Engineer: The target is the chemotaxis protein CheY from Hyphomicrobium. The site is a patch of its helices and loops, with a small contribution from a strand, and the binder is a helical miniprotein of 86 residues.

Target sequence: MKRCLIADKSEIIRTVARHYLEQAQVEVLEADSADAALALIRDKGTDAVILDWRLPGKTTIEILSALRFGDKAKRPLVIYATTENDPADLSRAFAAGANSYLMKPFDQSSFMESMANAGVAA

Starting binder sequence: SPSPKEKTLAFKKKMRKLFDKEVGDDKEKNILLAIEITAKFIKALRKIEREGKKEAKDIKAHREEMARLREMAIDFLQGLADEILQ

Folding the sequences together gives this model.
């Protein structure tokens, strides 16, 4: 691997996620808005995206819809990051194309479990 | 017995004291300190959530409260990061 995009407005969340990904020798891209995230995915490609539920600019559903209309072979695995363990919200995110979820804030073990559940090889 | 919010605020004060004691002039070490504090805060929040769930009569309200407390933790951690990166 591999390349992972961290799409979250929070600098500390991106810093912690970057630390864990770089420990796993994963290349990291960062975005703090929906438009920046989609541009990076389109222009550079990424194997996975950690997508914050409240990323500025677009709703999670809008972002996931945009990814589904793109090239299927370049479609990243999606880790849905949220602060609320709401079954209805998680169900909607999975129905829209998320592959796993990640509760924020996170430690190394919960981060790695979420990546593995999405199908991201270490 | 203290509420989940009271427990979270008390833990936040402990983490503030730990940060103030350990922060220094080395940015890389300070980033690692922030990551360590993040991990400690997560363990505390999990314990607070489990203990609060045992006493909760409204599971949805407890879930929403814990979401707000996670946001408070993230805001606190961002404040520490801002001090490191100035």
């Amino acid at each position: 691997m591999k390349r992972c995009l961290i799409a979250d407005k929070s600098e500390i969340i991106r810093t912690v996620a970057r630390h864990y990904l770089e420990q796993a020798q994963v290349e990291v891209l960062e975005a703090d808005s929906a438009d920046a995230a989609l541009a990076l995915i389109r222009d550079k490609g990424t194997d996975a995206v950690i997508l914050d539920w409240r990323l500025p600019g677009k709703t999670t559903i809008e972002i996931l819809s945009a990814l589904r209309f793109g090239d299927k072979a370049k479609r990243p695995l999606v880790i849905y990051a949220t602060t609320e363990n709401d079954p209805a919200d998680l169900s909607r995110a999975f129905a829209a194309g998320a592959n796993s979820y990640l509760m924020k804030p996170f430690d190394q073990s919960s981060f790695m479990e979420s990546m593995a559940n999405a199908g991201v090889a270490a | 017995s203290p509420s989940p919010k009271e427990k979270t605020l008390a833990f936040k004060k402990k983490m503030r004291k730990l940060f103030d004691k350990e922060v220094g002039d080395d940015k890389e070490k300070n980033i690692l300190l922030a990551i360590e504090i993040t991990a400690k805060f997560i363990k505390a929040l999990r314990k607070i959530e489990r203990e609060g769930k045992k006493e909760a009569k409204d599971i949805k309200a407890h879930r929403e409260e814990m979401a707000r407390l996670r946001e408070m933790a993230i805001d606190f951690l961002q404040g520490l990061a801002d001090e490191i990166l100035q």

How is each mutant judged?

Analyst: Every structure and outcome here is a computed prediction, with nothing measured in a lab. Each mutant of the binder is compared with the parent, meaning the best design so far.

Engineer: Is I74E worth synthesizing if I want tighter binding?

Analyst: No, it is predicted to bind far worse. I74, on the binder's third helix, rests against the target's I13, K104 and P105. With glutamate there, the binder cannot be placed reliably, so there are no new contacts to read. The likely problem is burying a charge among nonpolar groups, even with a lysine nearby.

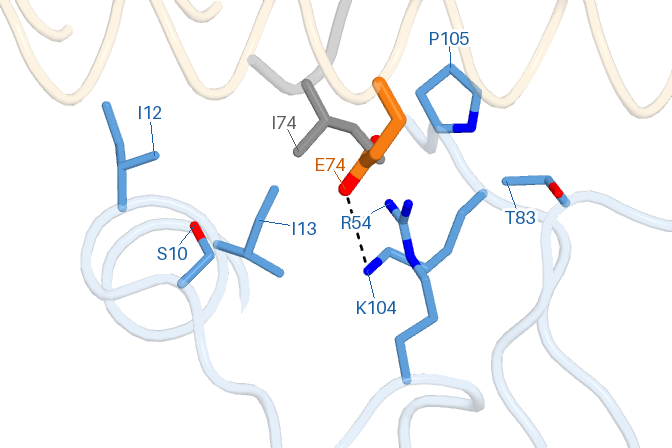
I74E near target I13, K104 and P105, with the old side chain gray, the new one orange and target residues blue. The close-ups each come from a single predicted structure, whose polar contacts are dashed; the description keeps to bonds found in a majority of the models.

Engineer: Is I35Y harmful or helpful?

Analyst: Very harmful, according to the prediction. I35, on the binder's second helix, lies against the target's H19 and Y20. Tyrosine keeps H19 and reaches V16 but loses Y20. I infer that a long, flat ring fits this helical surface less well than a compact, branched side chain.

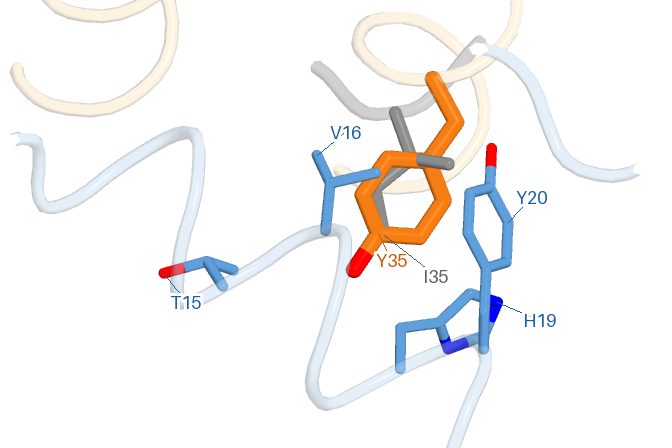
I35Y beside target V16, H19 and Y20.

Engineer: Is I74Q predicted to strengthen or weaken binding?

Analyst: To weaken it greatly. Isoleucine's fit against target I13, K104 and P105 gives way to an uncertain binding arrangement. Glutamine is neutral, so charge alone cannot explain both results here. Losing a hydrophobic side chain is the more plausible common cause.

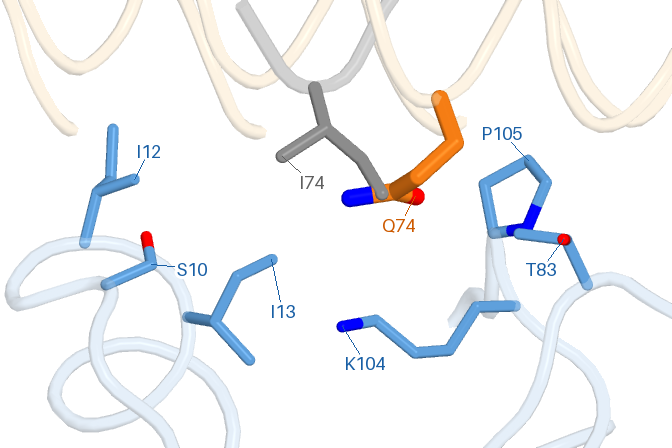
I74Q with target I13, K104 and P105.

Engineer: Is Q78M worse at binding than the parent?

Analyst: Yes, it is computed to be far worse. Q78, on the binder's third helix, nestles against target E11 and I12, hydrogen bonding to the backbone of both and to the E11 side chain. The mutant yields no dependable complex. Methionine is similar in size but lacks the amide, which suggests that filling the space is not enough.

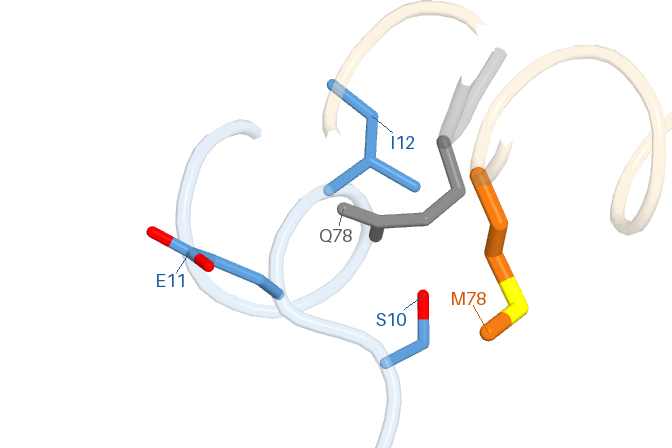
Q78M next to target S10, E11 and I12.

Engineer: Would I35T be worth making for tighter binding?

Analyst: No, expect much weaker binding. Threonine gives up isoleucine's contacts with target H19 and Y20 and only grazes V16. Elsewhere, binder L77 loses target I12, and binder Q78 loses its hydrogen bond to the E11 backbone. Threonine is branched too, but it seems too small and polar to keep the binder seated.

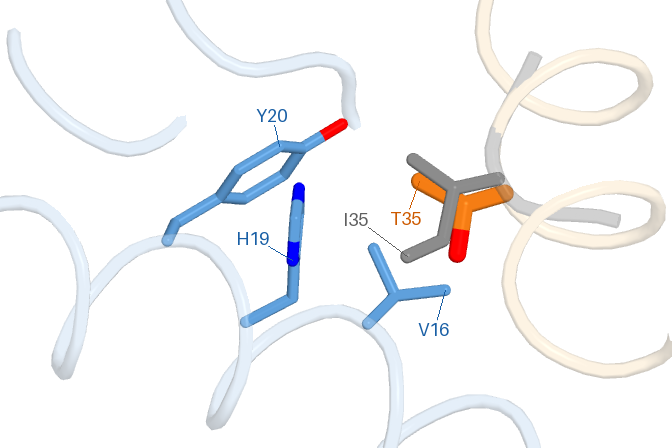
I35T facing target V16, H19 and Y20.

Engineer: Does I35F hurt or help?

Analyst: It hurts predicted binding badly. Like tyrosine, phenylalanine touches target V16 and H19 and loses the contact isoleucine has with Y20. That points to the ring's shape as the trouble, since removing the hydroxyl brings no rescue.

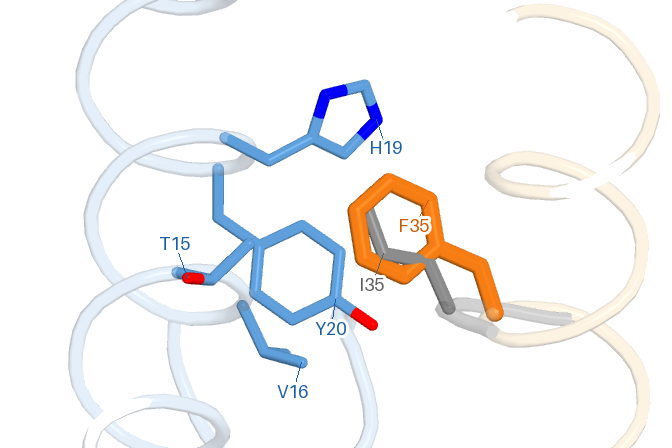
I35F alongside target V16, H19 and Y20.

Engineer: Should R70Q strengthen or weaken binding?

Analyst: It is predicted to weaken it sharply. R70, on the binder's third helix, stretches across target T83, M103 and P105 and donates a hydrogen bond to the T83 backbone. With glutamine, the binder's position becomes uncertain. The shorter, uncharged side chain probably cannot reproduce that combination of reach and bonding.

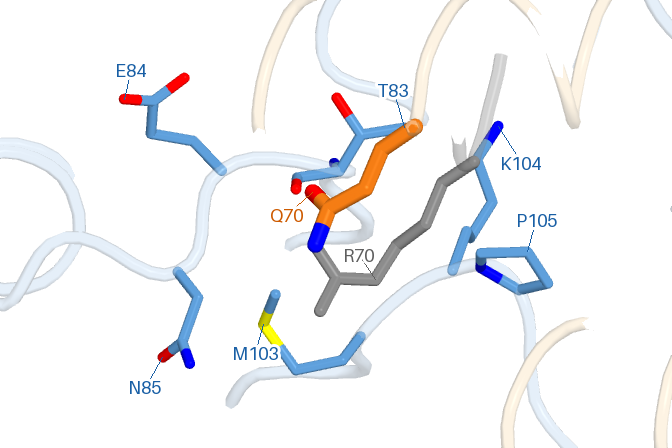
R70Q near target T83, M103 and P105.

Engineer: Does E64K bind worse than the parent?

Analyst: No, it is predicted to bind better. E64, on the binder's third helix, puts a negative charge close to the target's E84. Lysine forms a salt bridge with that glutamate, so the gain plausibly comes from turning repulsion into attraction. E64K is carried forward, and this mutant becomes the parent.

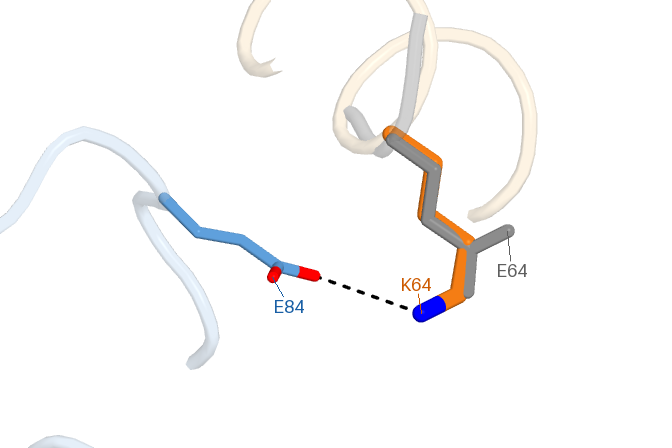
E64K opposite target E84.

Engineer: On that parent, is R70Y worth synthesizing?

Analyst: No, its modelled binding is far worse. Arginine bonds to the target's T83 backbone and lies along T83, M103 and P105, whereas tyrosine leaves no trustworthy docking. A rigid ring presumably cannot follow the path of arginine's flexible chain.

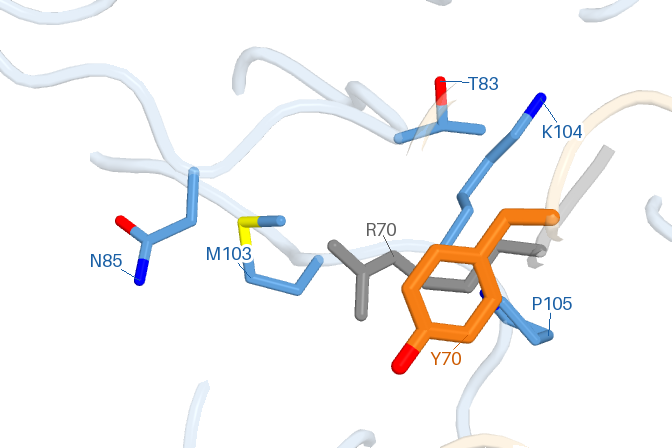
R70Y with target T83, M103 and P105.

Engineer: Is R70K harmful or helpful?

Analyst: Strongly harmful, the prediction says. Lysine still touches target T83 and P105, but loses M103 and the backbone hydrogen bond. Binder R63 also rearranges, leaving target P87, settling against E84 and D86, and forming a salt bridge with E84. Positive charge alone appears insufficient at position 70, which probably needs arginine's longer reach and broad guanidinium group.

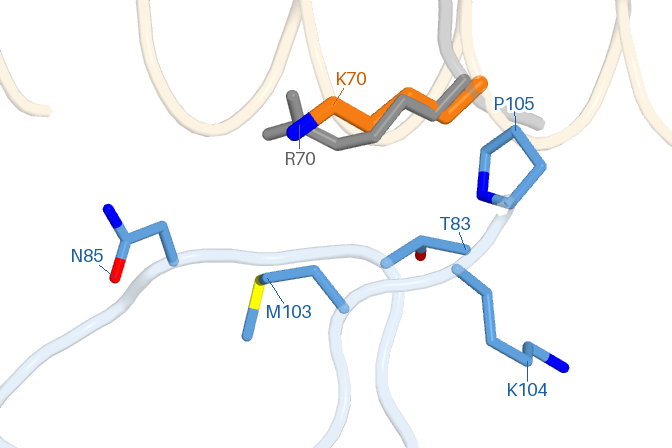
R70K beside target T83, M103 and P105.

Engineer: Is A81G expected to strengthen or weaken binding?

Analyst: It is expected to weaken it. A81, on the binder's third helix, sets its methyl group against target I12. Glycine hardly reaches that residue, and binder T38 loses its contact with target V16. Both the missing methyl and glycine's tendency to loosen helices may contribute.

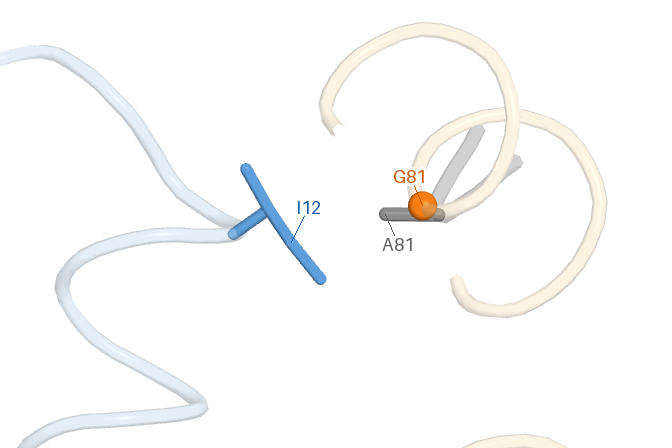
A81G next to target I12.

Engineer: Is Q78Y a poorer binder than the parent?

Analyst: Yes, far poorer in the prediction. In this parent, Q78 sits against target E11 and I12 and hydrogen bonds to their backbone. The tyrosine mutant has no convincing placement. Its bulky ring is probably unable to present a polar group where the amide does.

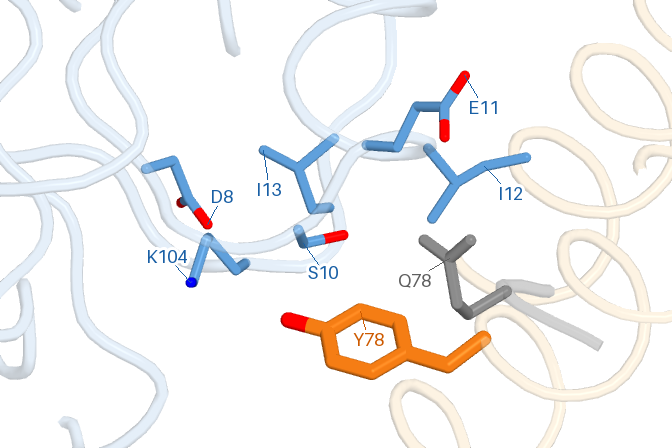
Q78Y among target S10, E11, I12 and I13.

Engineer: Is A81L worth making if the goal is tighter binding?

Analyst: Yes, likely worth it, as predicted binding is far better. Alanine touches only target I12, while leucine keeps that contact and extends to E11. The larger hydrophobic side chain probably covers more of I12 and the nonpolar stem of E11, consistent with glycine ranking below alanine. A81L joins E64K in the parent.

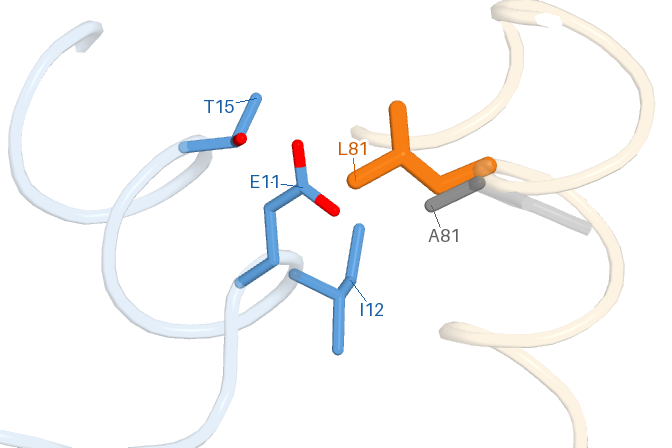
A81L with target E11, I12 and T15.

Engineer: Does L45Y help or harm?

Analyst: Neither, apparently, since predicted binding stays about the same. In this parent, L45 on the binder's second helix touches target P105, but tyrosine finds no consistent partner. Hydrogen bonds from binder R46 to target S110 and from binder R70 to the target's T83 backbone also disappear. The contacts do not explain why those losses are tolerated. The parent keeps leucine.

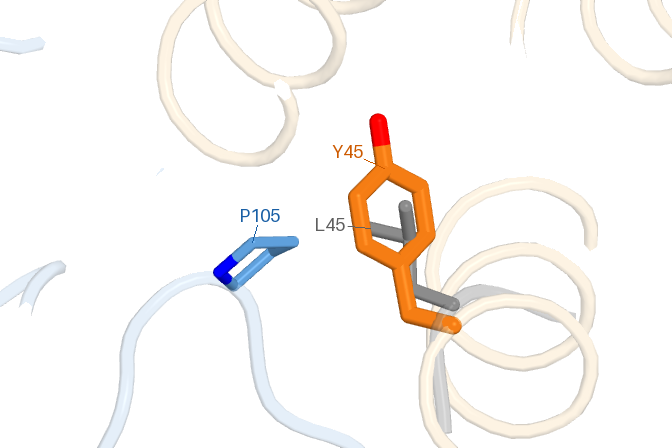
L45Y near target P105.

Engineer: Is Q78R predicted to tighten or loosen binding?

Analyst: To loosen it greatly. Glutamine here touches target I12 and hydrogen bonds to the E11 side chain and the backbone of E11 and I12. Arginine gives no reliable bound structure. Although its charge complements E11, it is probably too long for that close approach to the backbone.

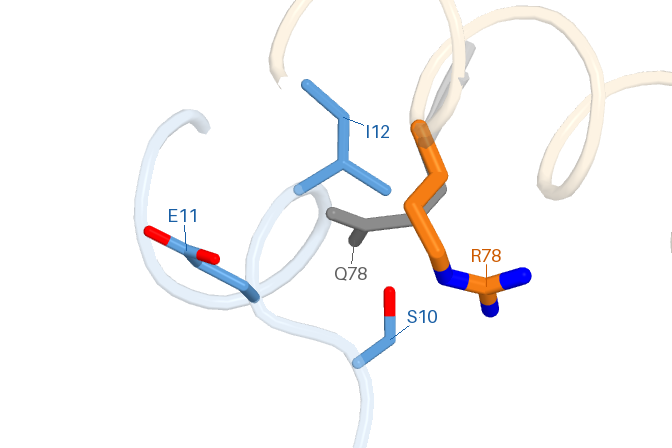
Q78R facing target S10, E11 and I12.

Engineer: With A81L now present, is Q78Y worse than the parent?

Analyst: Yes, it is again predicted to be far worse. This time the contacts can be read: tyrosine lies against target E11 and I12 but makes none of glutamine's hydrogen bonds. Binder T38 also loses target V16, and binder R46 loses its bond to target S110. Binder R63 gains a hydrogen bond to the target's N85 backbone, and binder D82 is no longer close to the like charge of target E11, but these apparently do not compensate. This supports the idea that position 78 depends on its hydrogen bonds.

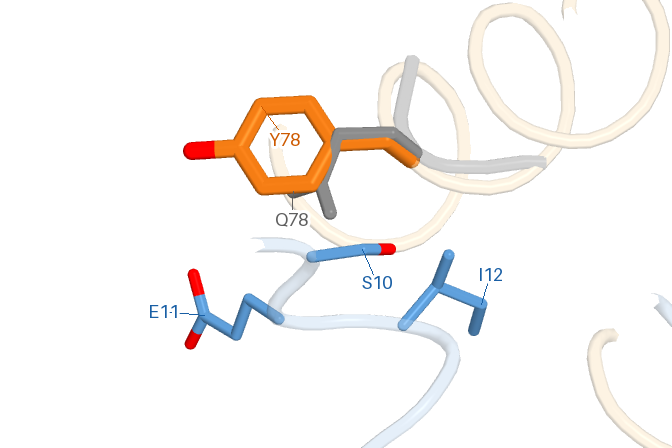
Q78Y in the A81L background, beside target S10, E11 and I12.

Engineer: Which design comes out best overall?

Analyst: E64K/A81L, which is predicted to bind far better than the start and has a confidently modelled interface.

Final binder sequence: SPSPKEKTLAFKKKMRKLFDKEVGDDKEKNILLAIEITAKFIKALRKIEREGKKEAKDIKAHRKEMARLREMAIDFLQGLLDEILQ

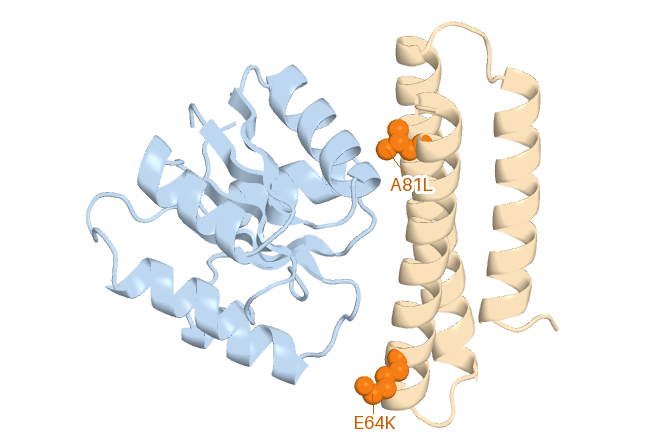
The whole final complex, with the target pale blue, the binder pale orange and the E64K/A81L side chains as orange spheres.

Engineer: So what does this target want from a binder?

Analyst: The predictions favor aliphatic side chains on its nonpolar surfaces: binder I35 against target V16, H19 and Y20, binder I74 against target I13, K104 and P105, and binder L81 over target E11 and I12. They also favor specific polar groups, with binder R70 reaching the target's T83 backbone and binder Q78 bonding to the backbone of E11 and I12. Opposite target E84, lysine is preferred to glutamate at binder position 64. Salt bridges from binder R46 to target D107 and from binder R63 to target D86 fit the same charge pattern, though no mutant tests them.

The predictions argue against aromatic rings or threonine at binder position 35, polar replacements at 74 and glycine at 81. At 70 and 78, they disfavor every substitute tried, even one that keeps the charge or roughly matches the size.